Client: The target is the acyl-coenzyme A thioesterase PaaI from Peptoniphilus. Its site spans the N-terminal helix, acidic side chains on neighbouring strands, and the loops beside them.

Target sequence: MNKFEELIKARNEKNTYAIFMGIDTTDMREGYAQGEIELRKEHLNPMNSVHGGCIFSLADTIAGSASVSYGYKTATITSSMNFISAAINTNKIIAKAEVVKRGKKTTVVNATVYDDREKIVAIGTFTFFNTDIPFLED

Starting minibinder, 71 residues: SEKAEVKAAKERRDEIMTLKRDGKISEAEAQAAAQPVIDKLAVLAAESKNGLMKYLFQNVARRMKRVFGIN

Modelled complex:
């Protein structure tokens, strides 16, 4: 496996909150990550649309994957999200995250969340603190 | 090929999810349809000599179990 395949495996196997939610990182490259969640009834609000908390959790996790694509652990500092459209009648939601700025101490990431018909459900911006701790353990 | 097997499993999963969401099959029918796919993925993972492909087979199987409520 190459570096990014190892990072994907580690992201998907070690993040217990993401595992609990059913969030998987599916693609990574330097400054980019993509991931998704196959929806269960527990992800829905009483109106039968995807819960805003679920959408946020996917976006935060996948933005986090983009932030660690440089090989070091990060932690979320701030976030801002706008929920654009309800996610209804969809088997999954997909987040695509792109690093806007890789600074010395921080990484700024944009994330967009889609339904399975490519309709934009939400957009967000995340700022992460960069550590010097390698993400992949020895 | 092993990549084709992963793709086929994902396509069948999506098909079953759509049928269930549309009310064309019950939850029990969805579970029954998913089980052979999960079983095949487990065999493919056990037999694979490629670390990436073994991970992918295991990952798809795990996600199918989760989405269909299978232990």
């Amino acid at each position: 496996m190459n570096k990014f395949e190892e990072l994907i495996k580690a992201r998907n196997e070690k993040n217990t909150y993401a595992i609990f939610m059913g969030i998987d990182t599916t693609d990574m490259r330097e400054g980019y990550a993509q991931g998704e969640i196959e929806l269960r009834k527990e992800h829905l609000n009483p109106m039968n649309s995807v819960h805003g908390g679920c959408i946020f959790s996917l976006a935060d996790t996948i933005a986090g994957s983009a932030s660690v694509s440089y090989g070091y652990k990060t932690a979320t500092i701030t976030s801002s999200m706008n929920f654009i459209s309800a996610a209804i009648n969809t088997n999954k939601i997909i987040a695509k995250a792109e690093v806007v700025k890789r600074g010395k101490k921080t990484t700024v990431v944009n994330a967009t969340v889609y339904d399975d018909r490519e309709k934009i459900v939400a957009i967000g911006t995340f700022t992460f603190f960069n550590t010097d701790i390698p993400f992949l353990e020895d | 090929s092993e990549k084709a097997e992963v793709k086929a499993a994902k396509e069948r999963r999506d098909e079953i999810m759509t049928l269930k969401r549309d009310g064309k099959i019950s939850e029990a029918e969805a579970q029954a349809a998913a089980q052979p796919v999960i079983d095949k993925l487990a065999v493919l993972a056990a037999e694979s000599k490629n670390g990436l492909m073994k991970y992918l087979f295991q990952n798809v199987a795990r996600r199918m179990k989760r989405v269909f409520g299978i232990n």

Consultant: The binder meets that site with helices 1 and 3. Every structure and binding effect here is computed, not measured. Each design is compared with the baseline, meaning the best design so far.

Client: What does K20→S do? The lysine, in binder helix 1, has no lasting contact with the target.

Consultant: It gives a predicted gain, and S20 enters the baseline. The serine makes no lasting contact either, so the interface doesn't explain the result.

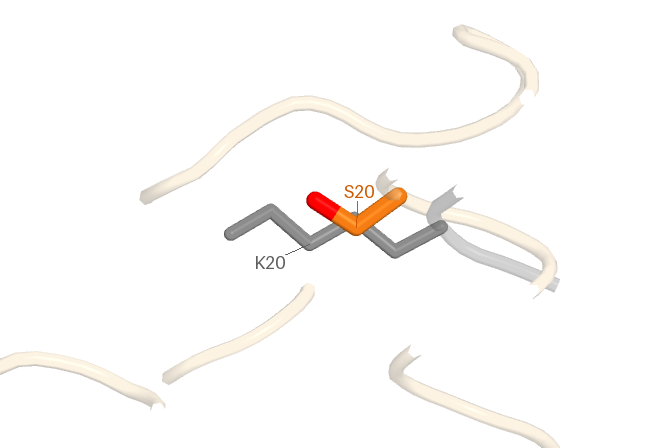
K20→S, with the old side chain gray and the new one orange; target residues, blue in close-ups, are too distant to appear here. The close-ups each come from a single predicted structure, whose polar contacts are dashed; the text follows the consensus of the predictions, so the two can differ.

Client: In binder helix 3, L52 rests against the target's M1 and E5. What about L52→W?

Consultant: Predicted binding is stronger, and the swap is kept. Tryptophan holds both contacts and also reaches target I8. Its broad ring probably covers more nonpolar surface along the target's N-terminal helix than leucine can.

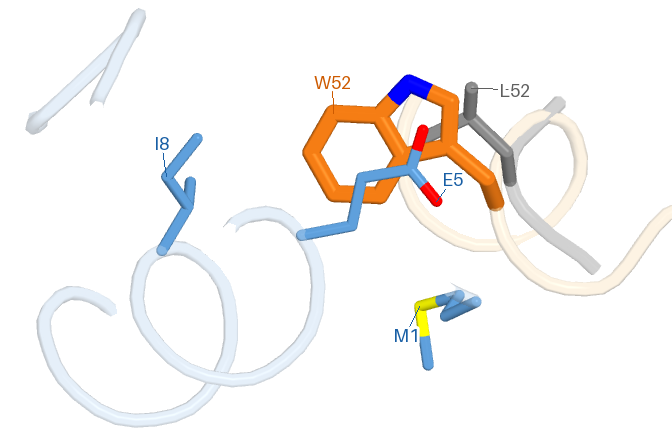
L52→W with target M1, E5 and I8.

Client: D14, in binder helix 1, has a backbone hydrogen bond with target N91. How does D14→R fare?

Consultant: It ranks worse, so D14 stays. The backbone bond survives, binder R63 now packs against target E36, and binder R13 is no longer near the like charge of target K92. None of that clearly accounts for the loss.

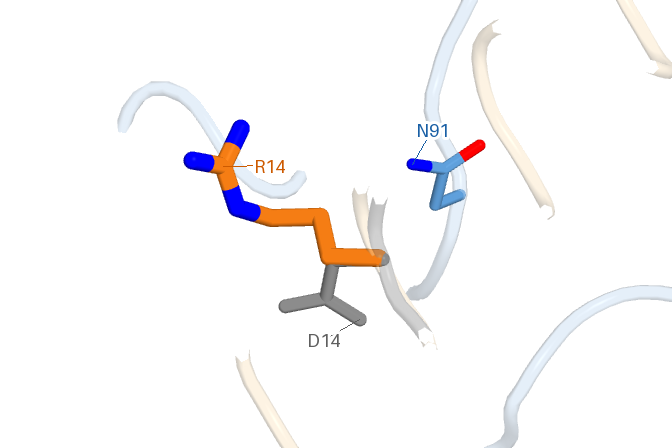
D14→R beside target N91.

Client: And M64→L, in binder helix 3, where methionine doesn't consistently touch the target?

Consultant: The ranking is essentially unchanged, and the baseline keeps M64. Leucine doesn't engage the target either, and one nonpolar side chain seems to serve as well as the other.

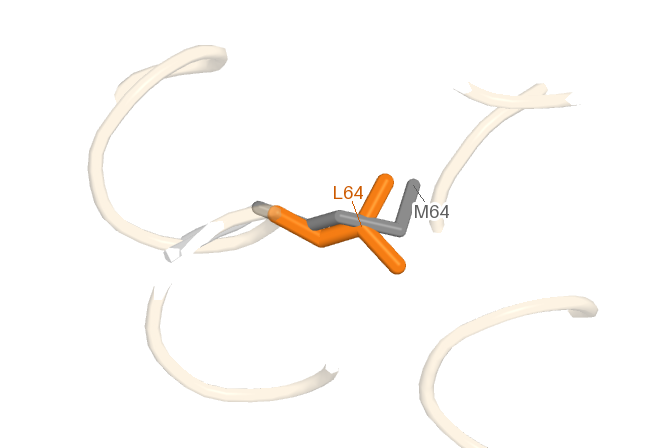
M64→L, with no target residue near enough to show.

Client: R63, in binder helix 3, lies against target D24 and forms salt bridges with D24, E36 and E38. What happens with R63→H?

Consultant: There is a large predicted loss, and R63 remains. Histidine touches target G22 and D24 and hydrogen-bonds to D24, but the salt bridges vanish. Being shorter and mostly neutral, it is probably a poor partner for this cluster of carboxylates.

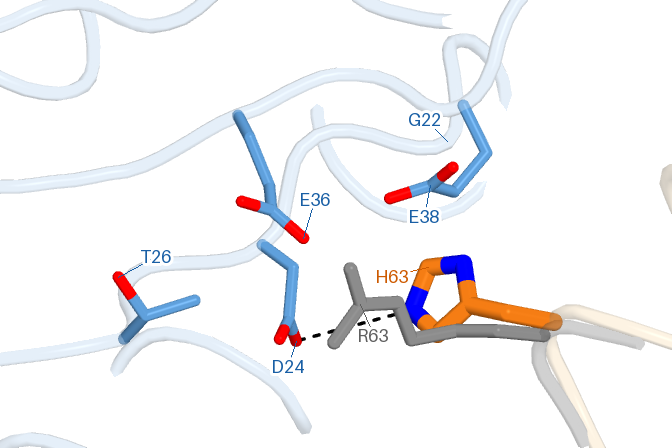
R63→H among target G22, D24, T26, E36 and E38.

Client: Binder R13, in helix 1, packs against target E38 and forms a salt bridge with it, while sitting near the target's positive K92. What does R13→M bring?

Consultant: By the model, this design is more likely to bind, and it becomes the baseline. Methionine keeps the packing against E38 without the salt bridge. Binder D14 adds a hydrogen bond to target N91, though it also lies near the negative D116 of the target. Shedding a positive charge near K92, along with that new bond, may outweigh the lost bridge.

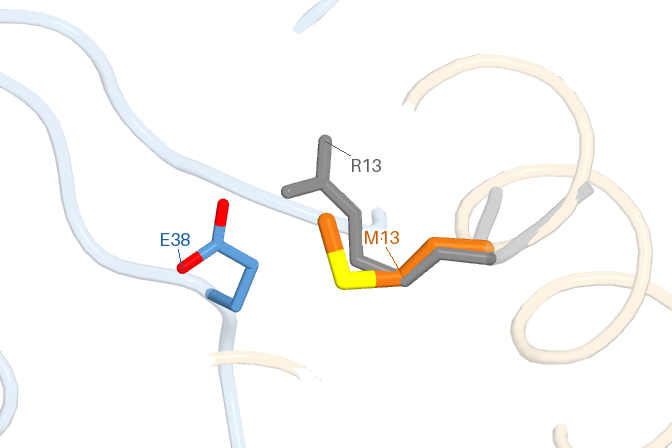
R13→M next to target E38.

Client: R21, in binder helix 1, lies along the target loop at N89 and T90 and hydrogen-bonds to N91. How about R21→T?

Consultant: Predicted binding is much weaker, so the swap is dropped. The model can no longer place the binder reliably. Threonine is probably too short to reach the loop, and its branched side chain is also less suited to a helix.

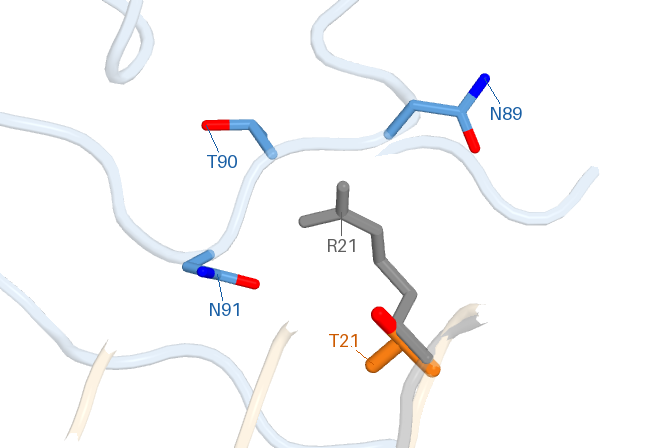
R21→T laid onto the baseline's pose, with target N89, T90 and N91.

Client: N50 sits in a binder loop, with no regular partner on the target. Does N50→D matter?

Consultant: The predicted effect is neutral, and N50 stays. Aspartate finds no partner either, so the added charge appears to sit where it has little influence.

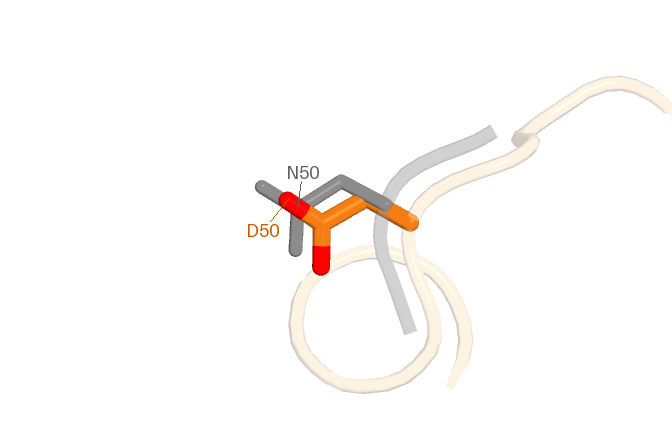
N50→D, with no target residue within drawing range.

Client: Binder M13 leans on target E38. What comes of M13→Y?

Consultant: That design ranks far worse, leaving M13 in place. Tyrosine only grazes E38. Binder M17 also loses its packing against target E38 and N91, and binder R66 loses a hydrogen bond to the backbone of target G22. The rigid ring seems to fit badly where a flexible chain fits, unsettling other contacts.

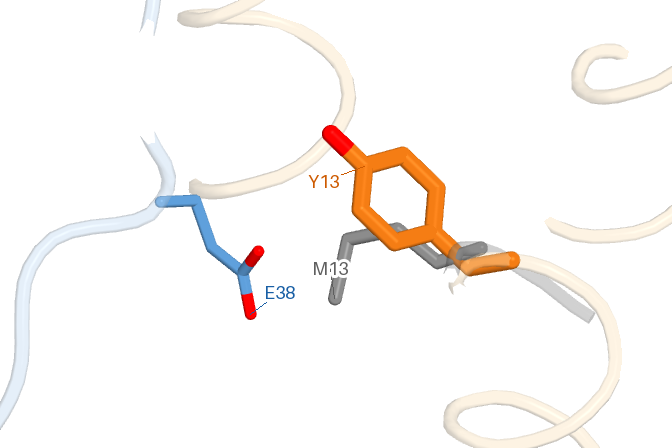
M13→Y beside target E38.

Client: M17, in binder helix 1, packs against target E38 and N91. What is the result of M17→R?

Consultant: The predicted effect is strongly negative, and M17 is retained. Locally, arginine looks attractive: it keeps the packing and adds a salt bridge to E38 and hydrogen bonds to the target backbone at L39 and N91. However, binder R66 loses its bridge to E38 and its bond to target G22, and binder R21 comes away from target T90. The new arginine may compete with R66 for E38, so contacts gained at one position have to be weighed against the whole interface.

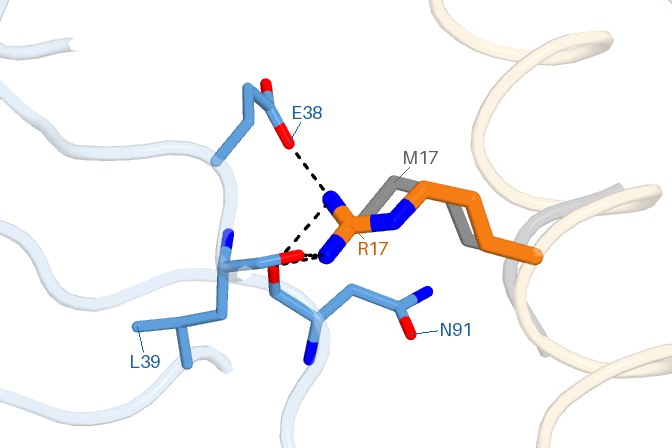
M17→R with target E38, L39 and N91.

Client: R66, in binder helix 3, forms salt bridges with target D24 and E38, bonds to the G22 backbone, and touches G22 and the like-charged R40. What about R66→F?

Consultant: The model rates it far less likely to bind and finds no dependable placement, so R66 stays. Phenylalanine removes the charge near R40, but its side chain can form neither salt bridges nor that hydrogen bond. Those interactions probably matter more than any repulsion.

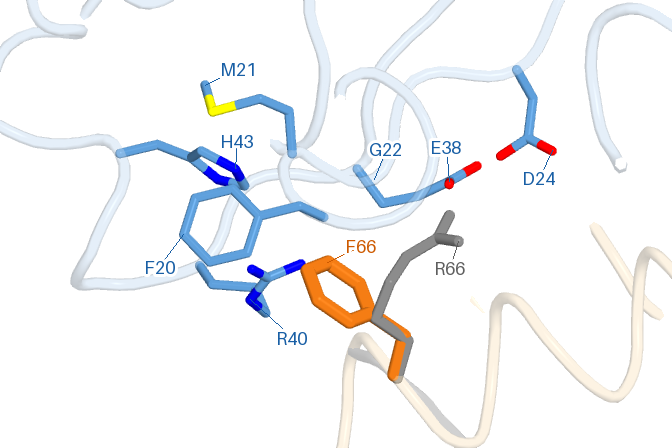
R66→F overlaid on the baseline's pose, with target residues including G22, D24, E38 and R40.

Client: Y55, in binder helix 3, sits against target K9 and E13 and hydrogen-bonds to N12. How does Y55→N do?

Consultant: It brings a large predicted loss and is set aside. No trustworthy complex emerges. Asparagine can make hydrogen bonds, but it likely lacks the reach and flat surface that tyrosine lays against the target helix.

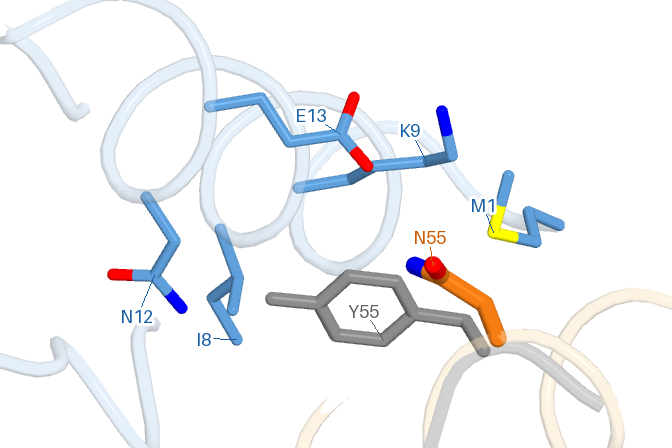
Y55→N placed on the baseline's pose, with target M1, I8, K9, N12 and E13.

Client: Binder R63 still pairs with target D24, E36 and E38. What does R63→H do now that the baseline carries M13?

Consultant: Again it ranks far worse, and arginine stays. This time the binder's position is uncertain too. Seeing the loss in both backgrounds suggests that the acidic cluster needs R63 whether or not position 13 is charged.

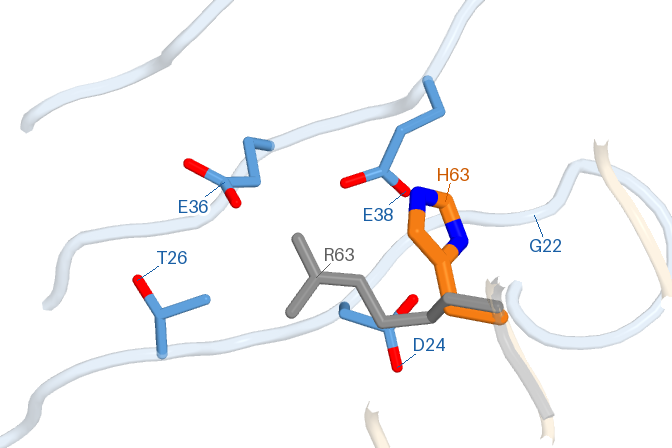
R63→H superimposed on the baseline's pose, with target G22, D24, T26, E36 and E38.

Client: N59, in binder helix 3, hydrogen-bonds to target D24. What follows from N59→Y?

Consultant: Much weaker predicted binding, so the baseline keeps N59. Tyrosine still bonds to D24 and packs against target N12 and D24, while binder R63 gains packing against target E38. Yet binder R66 loses its bond to target G22 and its bridge to E38. The bulky ring may shift helix 3 enough to dislodge R66. The same R66 contacts disappear with M17→R.

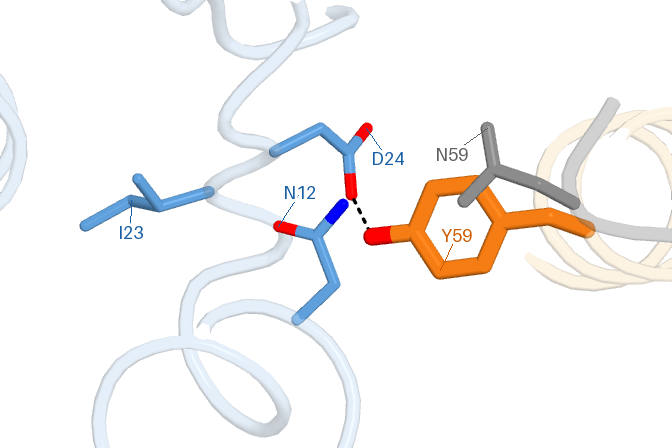
N59→Y near target N12, I23 and D24.

Client: What if R63→S puts serine in place of the binder arginine that bridges target D24, E36 and E38?

Consultant: The predicted effect is sharply negative, and the swap is not kept. The model settles on no clear arrangement. A small, uncharged serine does no more to rescue the position than histidine, which points to a need for length and positive charge.

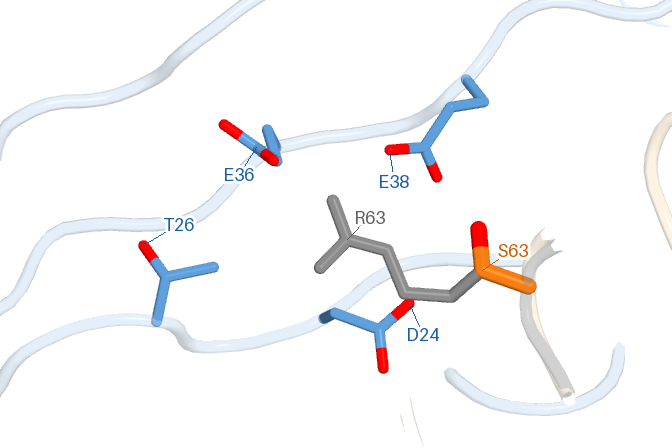
R63→S laid onto the baseline's pose, with target D24, T26, E36 and E38.

Client: Binder R21 touches target N89 and T90 and bonds to N91. How does R21→M compare?

Consultant: It ranks worse, and R21 remains. Methionine still lies against N89 but loses T90 and the bond to N91. A long chain apparently does part of arginine's job, while the rest takes its polar tip.

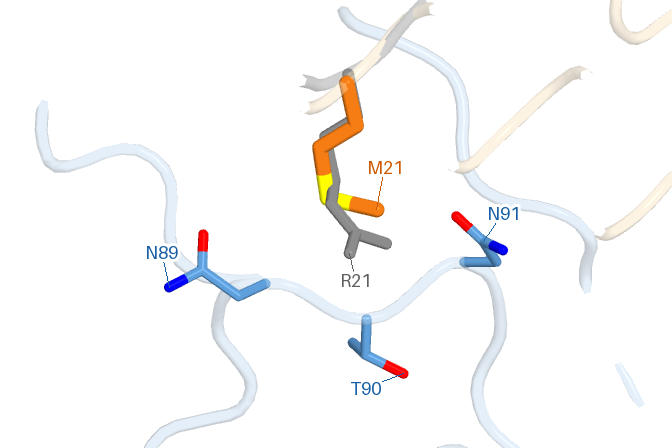
R21→M alongside target N89, T90 and N91.

Client: G51, in binder helix 3, only brushes target M1. What about G51→P?

Consultant: Predicted binding holds about level, and G51 stays. Proline makes the same glancing contact. It is probably tolerated because this is the start of the helix, where its ring disrupts little.

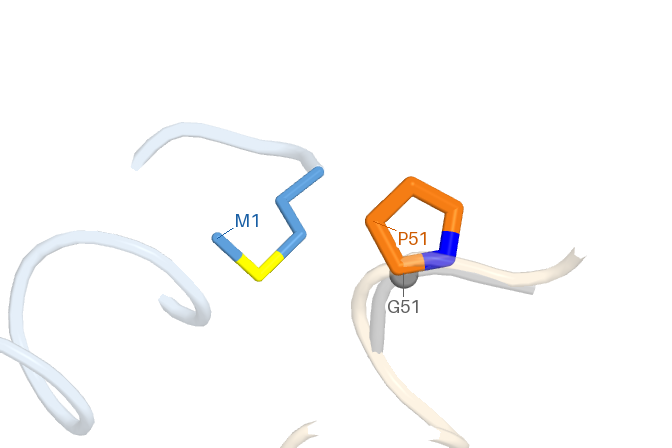
G51→P near target M1.

Client: Binder Y55 lies across target K9 and E13, with its bond to N12. What does Y55→Q give?

Consultant: A design that is far less likely to bind, by the model, so tyrosine is retained. The binder has no reliable docking position. Glutamine is longer than asparagine, yet both lose heavily, suggesting that a polar group can't stand in for the aromatic ring.

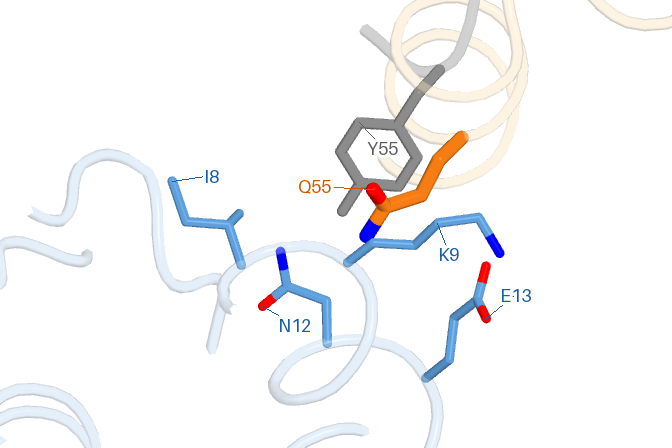
Y55→Q with target I8, K9, N12 and E13.

Client: And R21→Q, at the binder arginine that meets target N89, T90 and N91?

Consultant: The predicted loss is large, and the baseline stands. The modelled complex is too uncertain to read contacts from. Glutamine can donate hydrogen bonds but is shorter and uncharged. Taken with threonine and methionine, it suggests that this loop favors arginine's combination of reach and a charged, hydrogen-bonding tip.

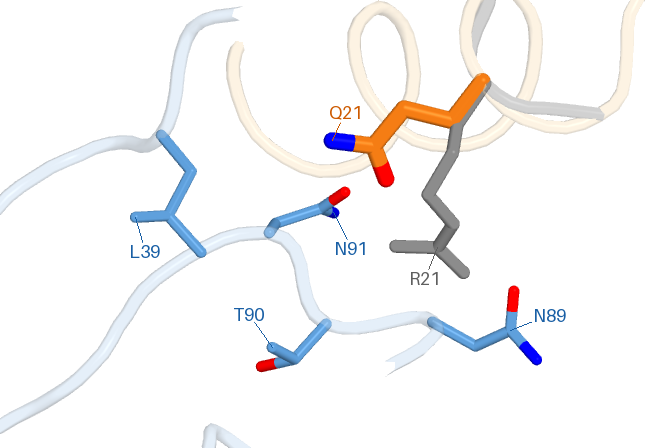
R21→Q overlaid on the baseline's pose, with target L39, N89, T90 and N91.

Client: Which design is best overall?

Consultant: The one carrying K20→S, L52→W and R13→M. It ranks far better than the start, and its interface is predicted with confidence.

Its sequence: SEKAEVKAAKERMDEIMTLSRDGKISEAEAQAAAQPVIDKLAVLAAESKNGWMKYLFQNVARRMKRVFGIN

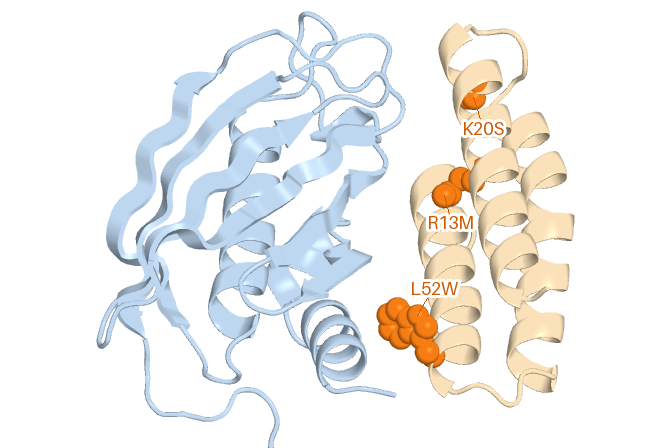
The whole final complex, with the target pale blue, the binder pale orange and the side chains that differ from the start as orange spheres.

Client: So what does this target want from a binder?

Consultant: The predictions favor arginines at binder positions 63 and 66, facing the target's acidic patch of D24, E36 and E38, and another at 21, reaching the target loop from N89 to N91. Against the target's N-terminal helix they favor aromatic side chains, tryptophan at 52 and tyrosine at 55. Beside target E38, flexible, uncharged methionines do best among the residues tried at 13 and 17, while a compact asparagine at 59 suits target D24. Serine at 20 and aspartate at 14 are also preferred, for reasons the contacts leave unclear, and the swaps at 50, 51 and 64 make little difference.

They argue against shortening or neutralizing the key arginines, trading the ring at 55 for an amide, putting tyrosine at 13 or 59, and crowding more positive charge around E38. Even a swap that adds contacts can be a predicted loss when it comes with binder R66 losing its hold on the target.